Side-chain swaps in a minibinder for a Cytophagales HTH LuxR-type protein

The starting design is an 87-residue minibinder that lays its second and third helices against a mostly helical surface of its target, an HTH LuxR-type domain-containing protein from Cytophagales. All structures and binding outcomes here are predictions, with no experimental measurements behind them.

Target sequence: MKTLDYSSLMDHKIRRIIRQEEFRLSHIKHFQKLTPREKEIIELVIEGLSNKEIGEMLFISRCTVEQHRKNINRKLSIRNAMQLYSYALAFDLI

Starting binder sequence: MTFAEARRAFRAYVRAVRALPLPRPAKLFFVTAFFEGLLTAAPRMHRRKRRRAQARGDGEELDRVARETRENVRGHAALWEEGKRAL

A model of the two together, with the target as the first chain:
């Protein structure tokens, strides 16, 4: 295995940055469909709050939180937390 | 600093380093360190523009910033490969 030297670390850093920018560009239209409330809920989900805890914090029912999360998943075309986290990183929700 | 300015600065720096009586690993170290500075500054500026557009709800500006950022990153990637080849 070639050792990781400074220039090789730069190669890896550039590839990572390219992937991040391409993700952002290809997903910005999906992100733009989110309402402010939906973005707020994403932030709380990423912080690890349960639907019940989110509802308590936002003064809405757990069922309303669940509906918002279904809408978020549909708008972003995602099915799991890893995909949600990718959006949060790309669009500065964390 | 604009990409054009960064490109001129990097190219000038690579030419200077190439002329030095140093082994290639040392030349790569200096050129890499210089390029890291250029690469760090550009993403920070684009992040600021992106966050401002998001705060204003300006979707057209957000899309414009994303396209500009992609082209900037692609330009930097090509510039990096050019600099390595020159050494």
């Amino acid at each position: 295995m070639k050792t990781l030297d400074y220039s090789s670390l730069m190669d890896h850093k550039i590839r990572r940055i390219i992937r991040q920018e391409e993700f952002r560009l290809s997903h910005i239209k999906h992100f733009q469909k989110l309402t402010p409330r939906e973005k707020e809920i994403i932030e709380l989900v990423i912080e690890g709050l349960s639907n019940k805890e989110i509802g308590e914090m936002l003064f809405i029912s757990r069922c309303t939180v669940e509906q918002h999360r279904k809408n978020i998943n549909r708008k972003l075309s995602i099915r799991n937390a890893m995909q949600l986290y990718s959006y949060a990183l790309a669009f500065d929700l964390i | 600093m604009t990409f054009a300015e960064a490109r001129r600065a990097f190219r000038a720096y690579v030419r200077a380093v190439r002329a030095l009586p140093l082994p290639r690993p040392a030349k790569l170290f200096f050129v890499t360190a210089f390029f890291e500075g250029l690469l760090t500054a550009a993403p920070r500026m684009h992040r600021r523009k992106r966050r401002r557009a998001q705060a204003r709800g300006d979707g057209e500006e957000l899309d414009r910033v994303a396209r500009e950022t992609r082209e900037n990153v692609r330009g930097h990637a090509a510039l990096w490969e050019e600099g390595k080849r020159a050494l």

At one end of the interface, binder residues Phe29, Thr32, Phe35, Glu36 and Trp80 gather around target Tyr6, Met10 and Ile14. In the middle, binder Leu39 and Val73 cover target Ile17. At the other end, binder Leu62 and Ala66 meet target Ile28 and Leu25, while arginines from helix 2 reach target Asp92 in a loop. Each mutant is compared with the parent sequence, meaning the best design so far. Residues belong to the binder unless assigned to the target.

The first mutant combines R50Q and R70G. Arg50 forms a salt bridge with target Asp92 and lies against the like-charged target Arg24, while Arg70 rests on target Leu25. The pair is predicted to be very harmful, and no reliable binding arrangement emerges. Glutamine cannot supply the charge, and glycine removes packing and tends to loosen a helix, so either swap could be responsible.

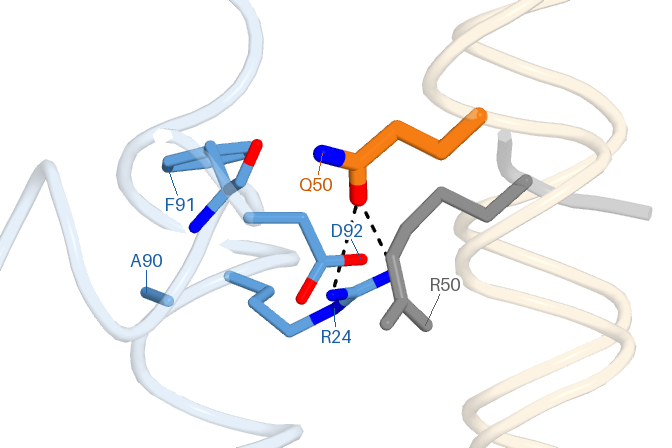
R50Q beside target Arg24 and Asp92, with the old side chain in gray, the new one in orange and target residues in blue. In every panel, a dashed line is a polar contact in that particular model; the text counts only contacts that most of the models share.

R50N is paired with W80D. Besides the Arg50 bridge to target Asp92, this alters Trp80, which covers target Ser7, Met10 and Ile14 and hydrogen-bonds to target Asp11. Predicted affinity is far lower, and the binder's placement is uncertain. Both swaps plausibly contribute, with aspartate putting a small acid where a large ring lay against nonpolar groups and another acid.

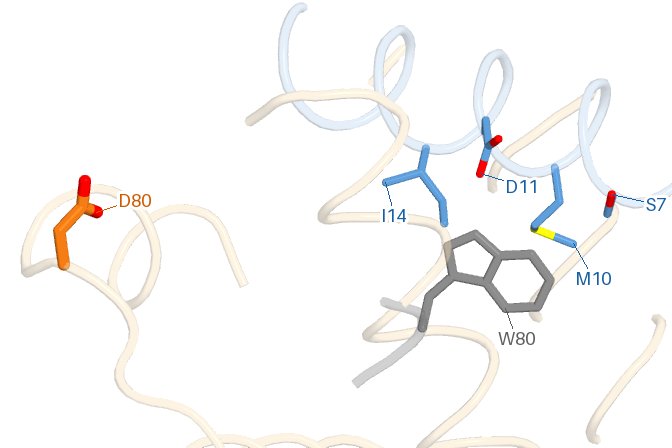
W80D, overlaid on the parent's pose, with target Ser7, Met10, Asp11 and Ile14.

The swaps R51L, R67Y and K84R change three basic residues. Arg51 leans on target Asp92, Arg67 grazes target Leu25, and Lys84 pairs with target Asp11. This mutant is a much poorer predicted binder. Its contacts cannot be assigned with confidence, though the loss of positive charge near target Asp92 is one possible cause.

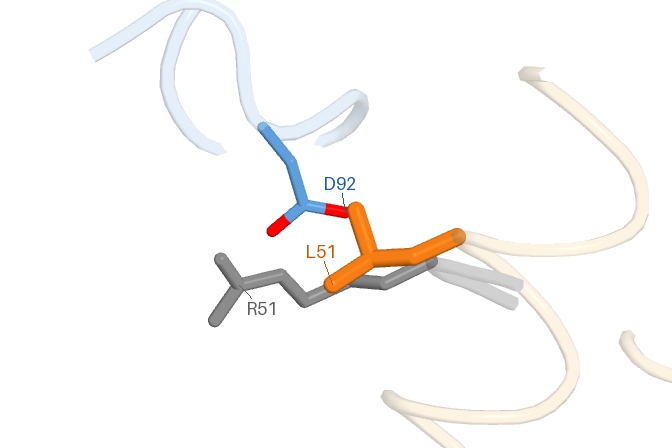
R51L next to target Asp92.

E36N and W80Y both alter residues that touch target Met10. Glu36 also hydrogen-bonds to target Tyr6 and forms a salt bridge with target Lys13, and Trp80 bonds to target Asp11. Together they are predicted to diminish binding sharply, leaving no dependable model of the complex. Asparagine lacks the charge, and tyrosine, although aromatic, may not reproduce the breadth and bonding geometry of tryptophan.

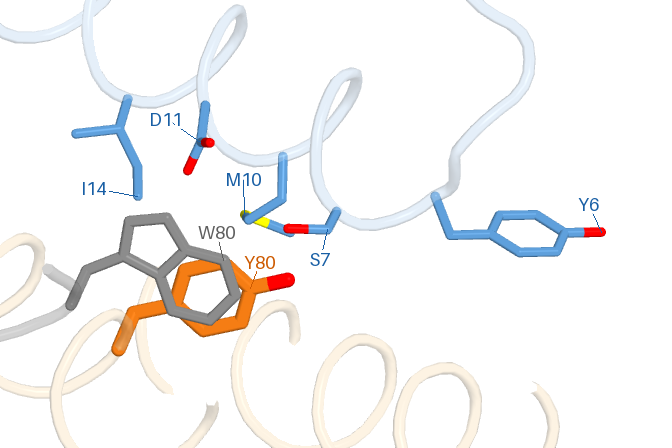
W80Y among target Tyr6, Ser7, Met10, Asp11 and Ile14.

Another mutant carries E36I, R47K and R51H. In the parent sequence, Glu36 engages target Tyr6, Met10 and Lys13, Arg47 forms a salt bridge with target Asp92, and Arg51 lies against that same aspartate. The mutant is expected to be a far weaker binder, with no settled position on the target. Isoleucine can make neither polar contact of Glu36, and the shorter lysine and histidine may reach target Asp92 less well.

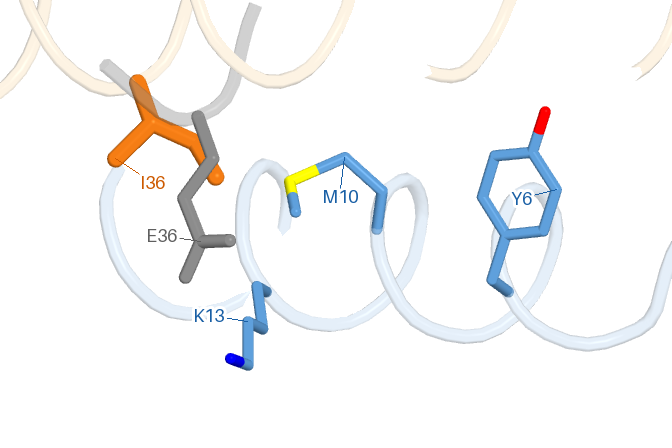
E36I facing target Tyr6, Met10 and Lys13.

R47H and L62K replace a salt-bridge partner of target Asp92 and a leucine that sits on target Ile28. Predicted affinity is much lower, and the binder's position is unresolved. Likely reasons are that histidine is mostly uncharged and that lysine brings a charge into a hydrophobic contact.

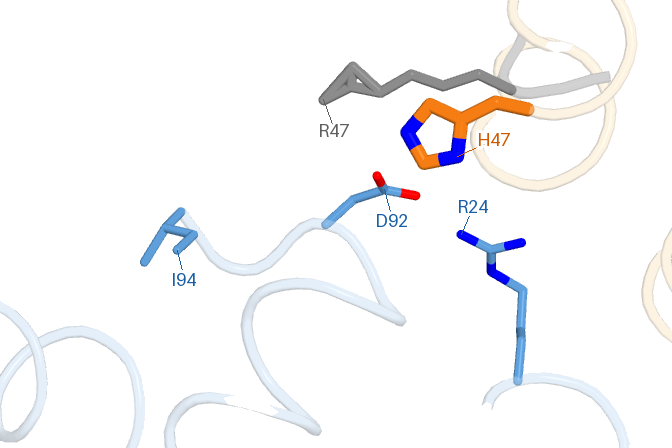
R47H, superimposed on the parent's pose, near target Arg24, Asp92 and Ile94.

T40D and D63L act on the fringe of the interface, where Thr40 only brushes target Lys13 and Asp63 hardly reaches target Leu25 and Ile28. The combination is predicted to boost binding. Asp40 forms a salt bridge with target Lys13, Leu63 packs against target Ile28, and elsewhere Leu28 gains contact with target Ser7. Each new side chain suits its neighbor's chemistry, which probably explains the gain, although their shares cannot be separated. Both swaps enter the parent sequence.

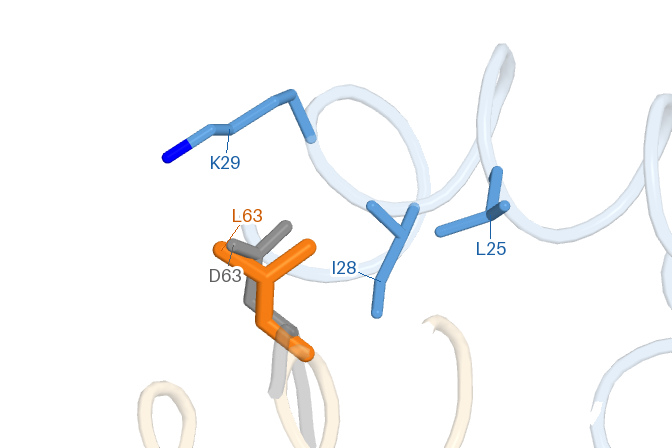
D63L alongside target Leu25, Ile28 and Lys29.

Q54R comes with R67Y. Gln54 touches target Phe91 and hydrogen-bonds to its backbone, whereas Arg67 makes only glancing contact with target Leu25. The swaps are predicted to be harmless but bring no gain, so the parent sequence stays. Arg54 lies against target Phe31 instead, and Tyr67 settles on target Leu25. The new packing may roughly offset the lost hydrogen bond.

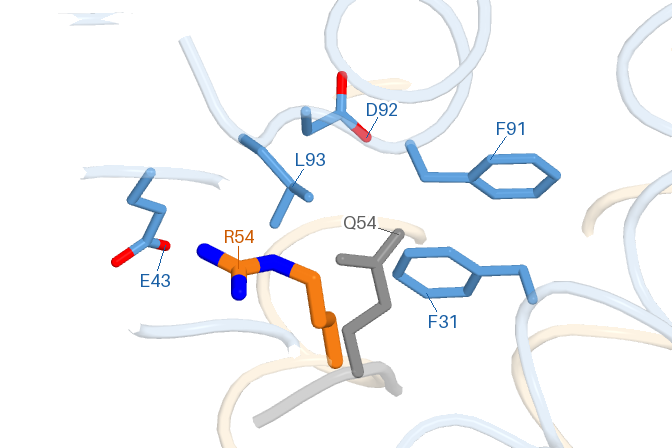
Q54R with target Phe31, Phe91 and Asp92.

The single swap A66L enlarges a helix 3 residue that touches only target Leu25. The mutant is a better predicted binder and becomes the parent sequence. Leu66 spans target Arg24, Leu25 and Ile28, and Gln54 gains a hydrogen bond to target Asp92. Here the credit belongs to one swap, and the likely reason is that leucine fills space that alanine leaves open against the target helix.

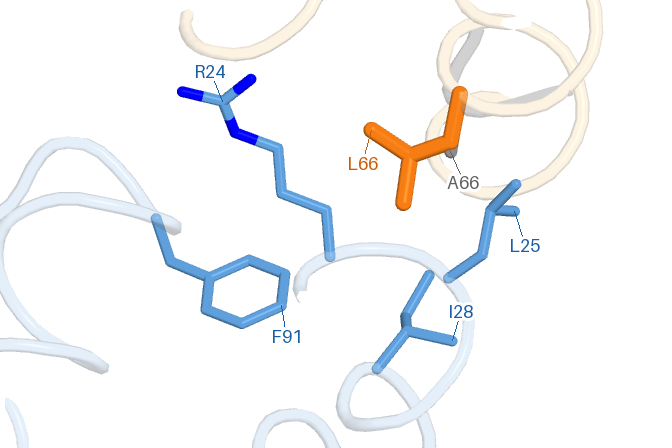
A66L amid target Arg24, Leu25, Ile28 and Phe91.

A33V, L39G and R50N are spread along helix 2. Ala33 contacts target Tyr6, Leu39 covers target Lys13 and Ile17, and Arg50 meets target Arg24 and Asp92. The set is predicted to be highly harmful and yields no trustworthy complex. Glycine probably costs both packing and helix stability, while asparagine gives up the salt bridge. Any effect of valine is hidden among these.

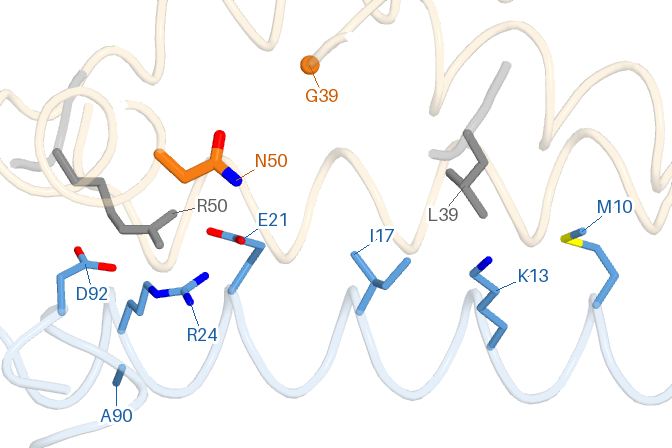
R50N and L39G, placed on the parent's pose, with target Lys13, Ile17, Arg24 and Asp92.

T32W, Q54I and K84Y make three polar positions more hydrophobic. Thr32 rests on target Tyr6 and Met10, Gln54 hydrogen-bonds to target Phe91 and Asp92, and Lys84 pairs with target Asp11. Predicted affinity is lower. Trp32 keeps the same partners, Ile54 touches target Phe31 and Phe91, and Tyr84 touches target Ser7. Some packing appears elsewhere, but Leu28 leaves target Ser7, and target Tyr6 loses its contact with Ala33 and its hydrogen bond with Glu36. The added nonpolar contact apparently does not repay the lost polar bonds.

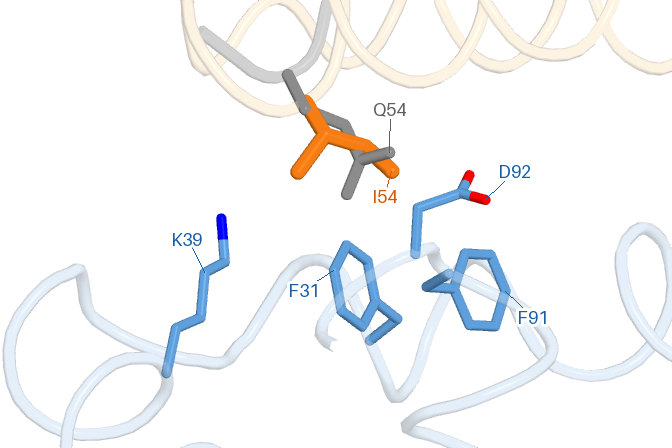
Q54I near target Phe31, Lys39, Phe91 and Asp92.

E36D shortens the acid that engages target Tyr6, Met10 and Lys13, and P43L replaces a helix 2 proline with no consistent target contact. Predicted affinity is essentially unchanged, and the mutant is not carried forward. Asp36 keeps the hydrogen bond and salt bridge but no longer packs against target Tyr6. Leu43 reaches target Ile17, and Phe35 gains target Ile14. A small loss and a small gain may be cancelling.

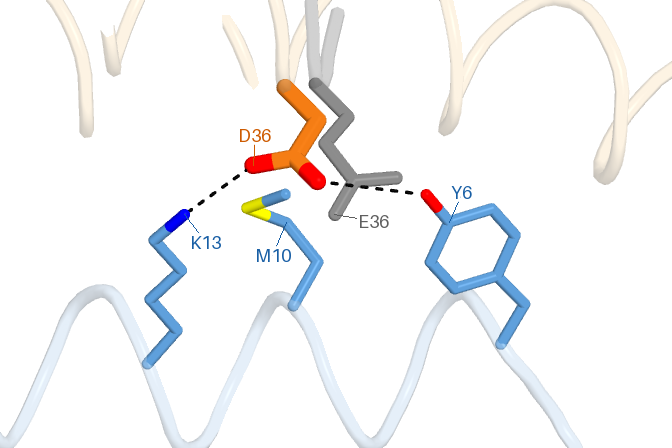
E36D beside target Tyr6, Met10 and Lys13.

E36D is next combined with F29H, so that both swaps affect residues lying against target Tyr6. This mutant is expected to be a much weaker binder. His29 scarcely reaches that tyrosine, Ala33 loses contact with it, and Asp36 no longer hydrogen-bonds to it, though the bridge to target Lys13 survives. The bond from Gln54 to target Asp92 also disappears. Since E36D is tolerated alongside P43L, the cause may be the shrinking of two neighbors of target Tyr6 at once.

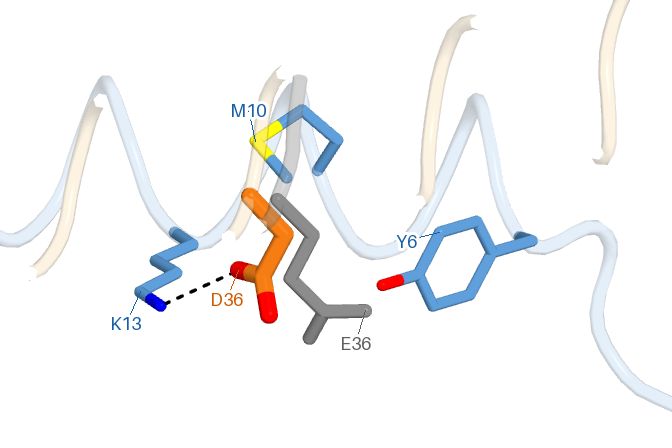
E36D in this mutant, with target Tyr6, Met10 and Lys13.

K49L changes a helix 2 lysine that has no lasting contact with the target. The swap is predicted to be harmless, with no benefit, and is not kept. Leucine likewise finds no partner, presumably because the position lies outside the interface.

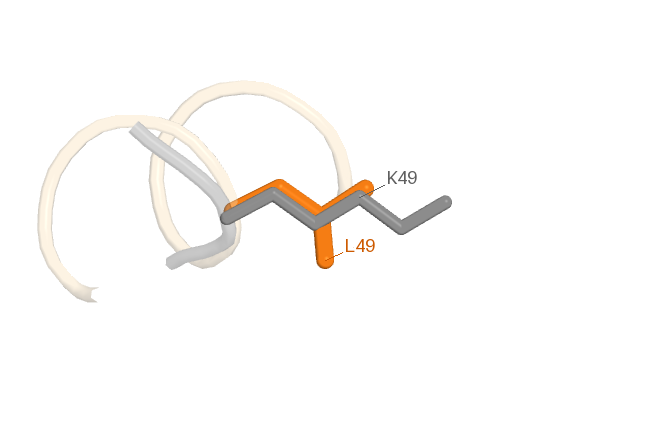
K49L, with no target residue close enough to be drawn.

R47D, R50L and L66M alter the arginines that bridge to target Asp92 and the leucine spanning target Arg24, Leu25 and Ile28. They are predicted to diminish binding greatly. Asp47 has no stable partner, Leu50 only skims target Arg24, and Met66 lets go of target Leu25, which Arg67 now touches. Gln54 loses its bond to target Asp92, and Leu63 leaves target Ile28. Dismantling the polar network around target Asp92 seems the likeliest cause.

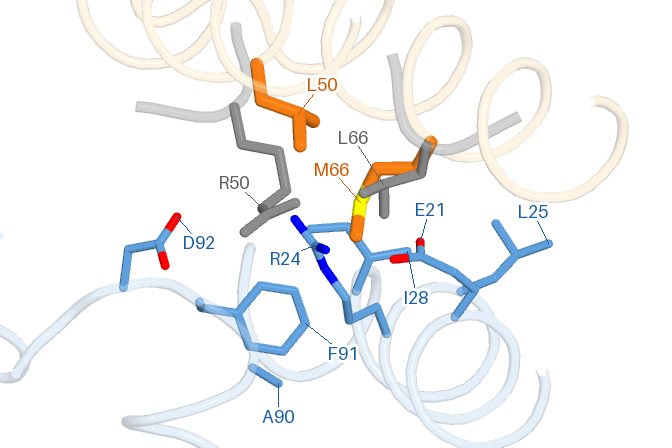
L66M and R50L with target Arg24, Leu25, Ile28 and Asp92.

F29Y, T32I and F35A fall close together on helix 2, where Phe29 touches target Tyr6, Phe35 touches target Met10, and Thr32 touches both. Predicted affinity is far lower than for the parent sequence, and no clear binding mode emerges. Alanine probably uncovers target Met10, and the other swaps may alter the fit around target Tyr6.

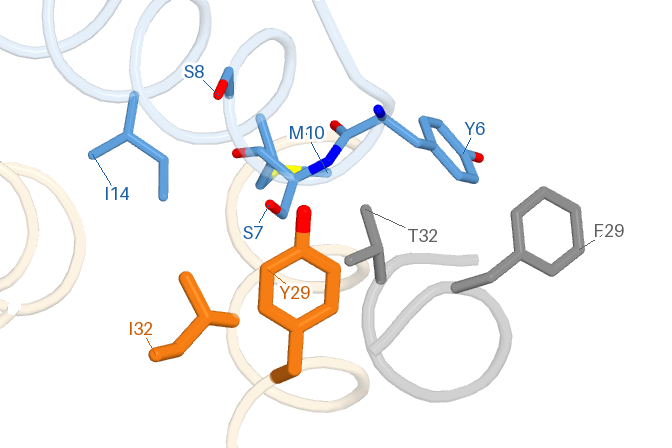
T32I and F29Y, overlaid on the parent's pose, with target Tyr6, Ser7 and Met10.

In the mutant with D40E, R50V and L66Y, the old residues are Asp40, paired with target Lys13, Arg50, paired with target Asp92, and Leu66, set against target Arg24, Leu25 and Ile28. The result is a far poorer predicted binder. Tyr66 keeps the leucine's partners and adds target Phe91, but Glu40 loses its salt bridge and Val50 hardly meets target Asp92. That aspartate also loses its contact with Arg51 and its hydrogen bond with Gln54. Wider packing at position 66 seems unable to make up for these losses.

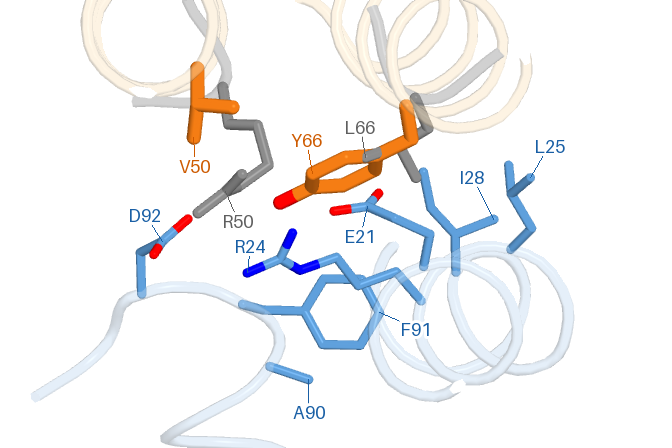
L66Y and R50V with target Arg24, Leu25, Ile28, Phe91 and Asp92.

F29H, P43L and T69S are made together. Phe29 lies on target Tyr6, Pro43 has no regular partner, and Thr69 touches target Glu21. The combination is predicted to be helpful, and all three swaps are kept. His29 stays against target Tyr6, Leu43 covers target Ile17, and Ser69 hydrogen-bonds to target Glu21. Phe35 also gains target Ile14, and Arg70 adds packing and a backbone hydrogen bond with target Glu21. The gain probably comes from these added contacts, though no swap is isolated. Histidine may hold its place here because Glu36 is intact or because Leu43 steadies the helix.

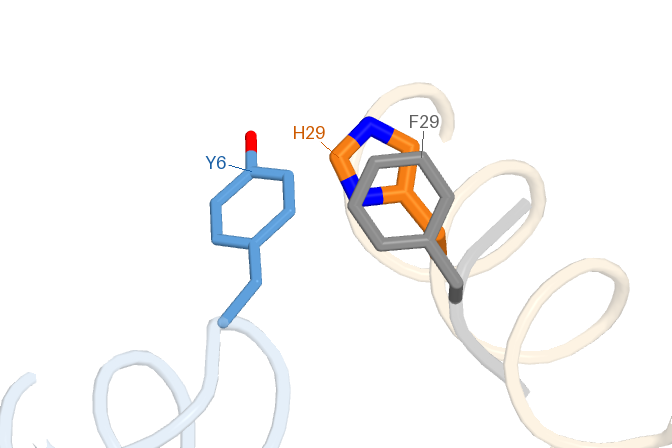
F29H next to target Tyr6.

This last mutant is the best design overall. It carries F29H, T40D, P43L, D63L, A66L and T69S, its interface is modelled with confidence, and it is expected to be a far stronger binder than the starting design.

Final binder sequence: MTFAEARRAFRAYVRAVRALPLPRPAKLHFVTAFFEGLLDAALRMHRRKRRRAQARGDGEELLRVLRESRENVRGHAALWEEGKRAL

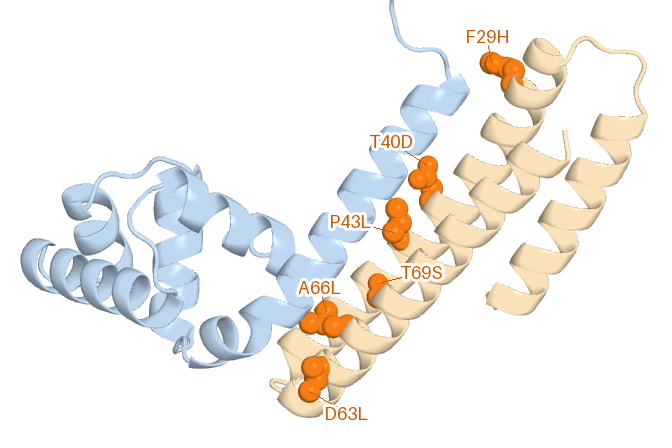
The whole final complex, with the target in pale blue, the binder in pale orange and the side chains that differ from the start as orange spheres.

The predictions favor a binder that runs hydrophobic side chains along the target helix and flanks them with matched charges. Leucine at position 66, against target Arg24, Leu25 and Ile28, has the most direct support. Leucines at 62 and 63 suit target Ile28, those at 39 and 43 suit target Ile17, and Phe35 and Trp80 cover target Met10 and Ile14. Target Tyr6 is best served by a ring at 29 together with Thr32, Ala33 and Glu36. The favored polar partners are Glu36 and Asp40 for target Lys13, Ser69 for target Glu21, Lys84 for target Asp11, and Arg50, Arg51 and Gln54 around target Asp92.

The predictions disfavor replacing Arg47, Arg50, Arg51 or Trp80, removing the charge at 36, putting glycine into the contact helices, and trading salt bridges for extra bulk. These cautions all come from mutants with several swaps, so they point to sensitive regions more firmly than to individual residues.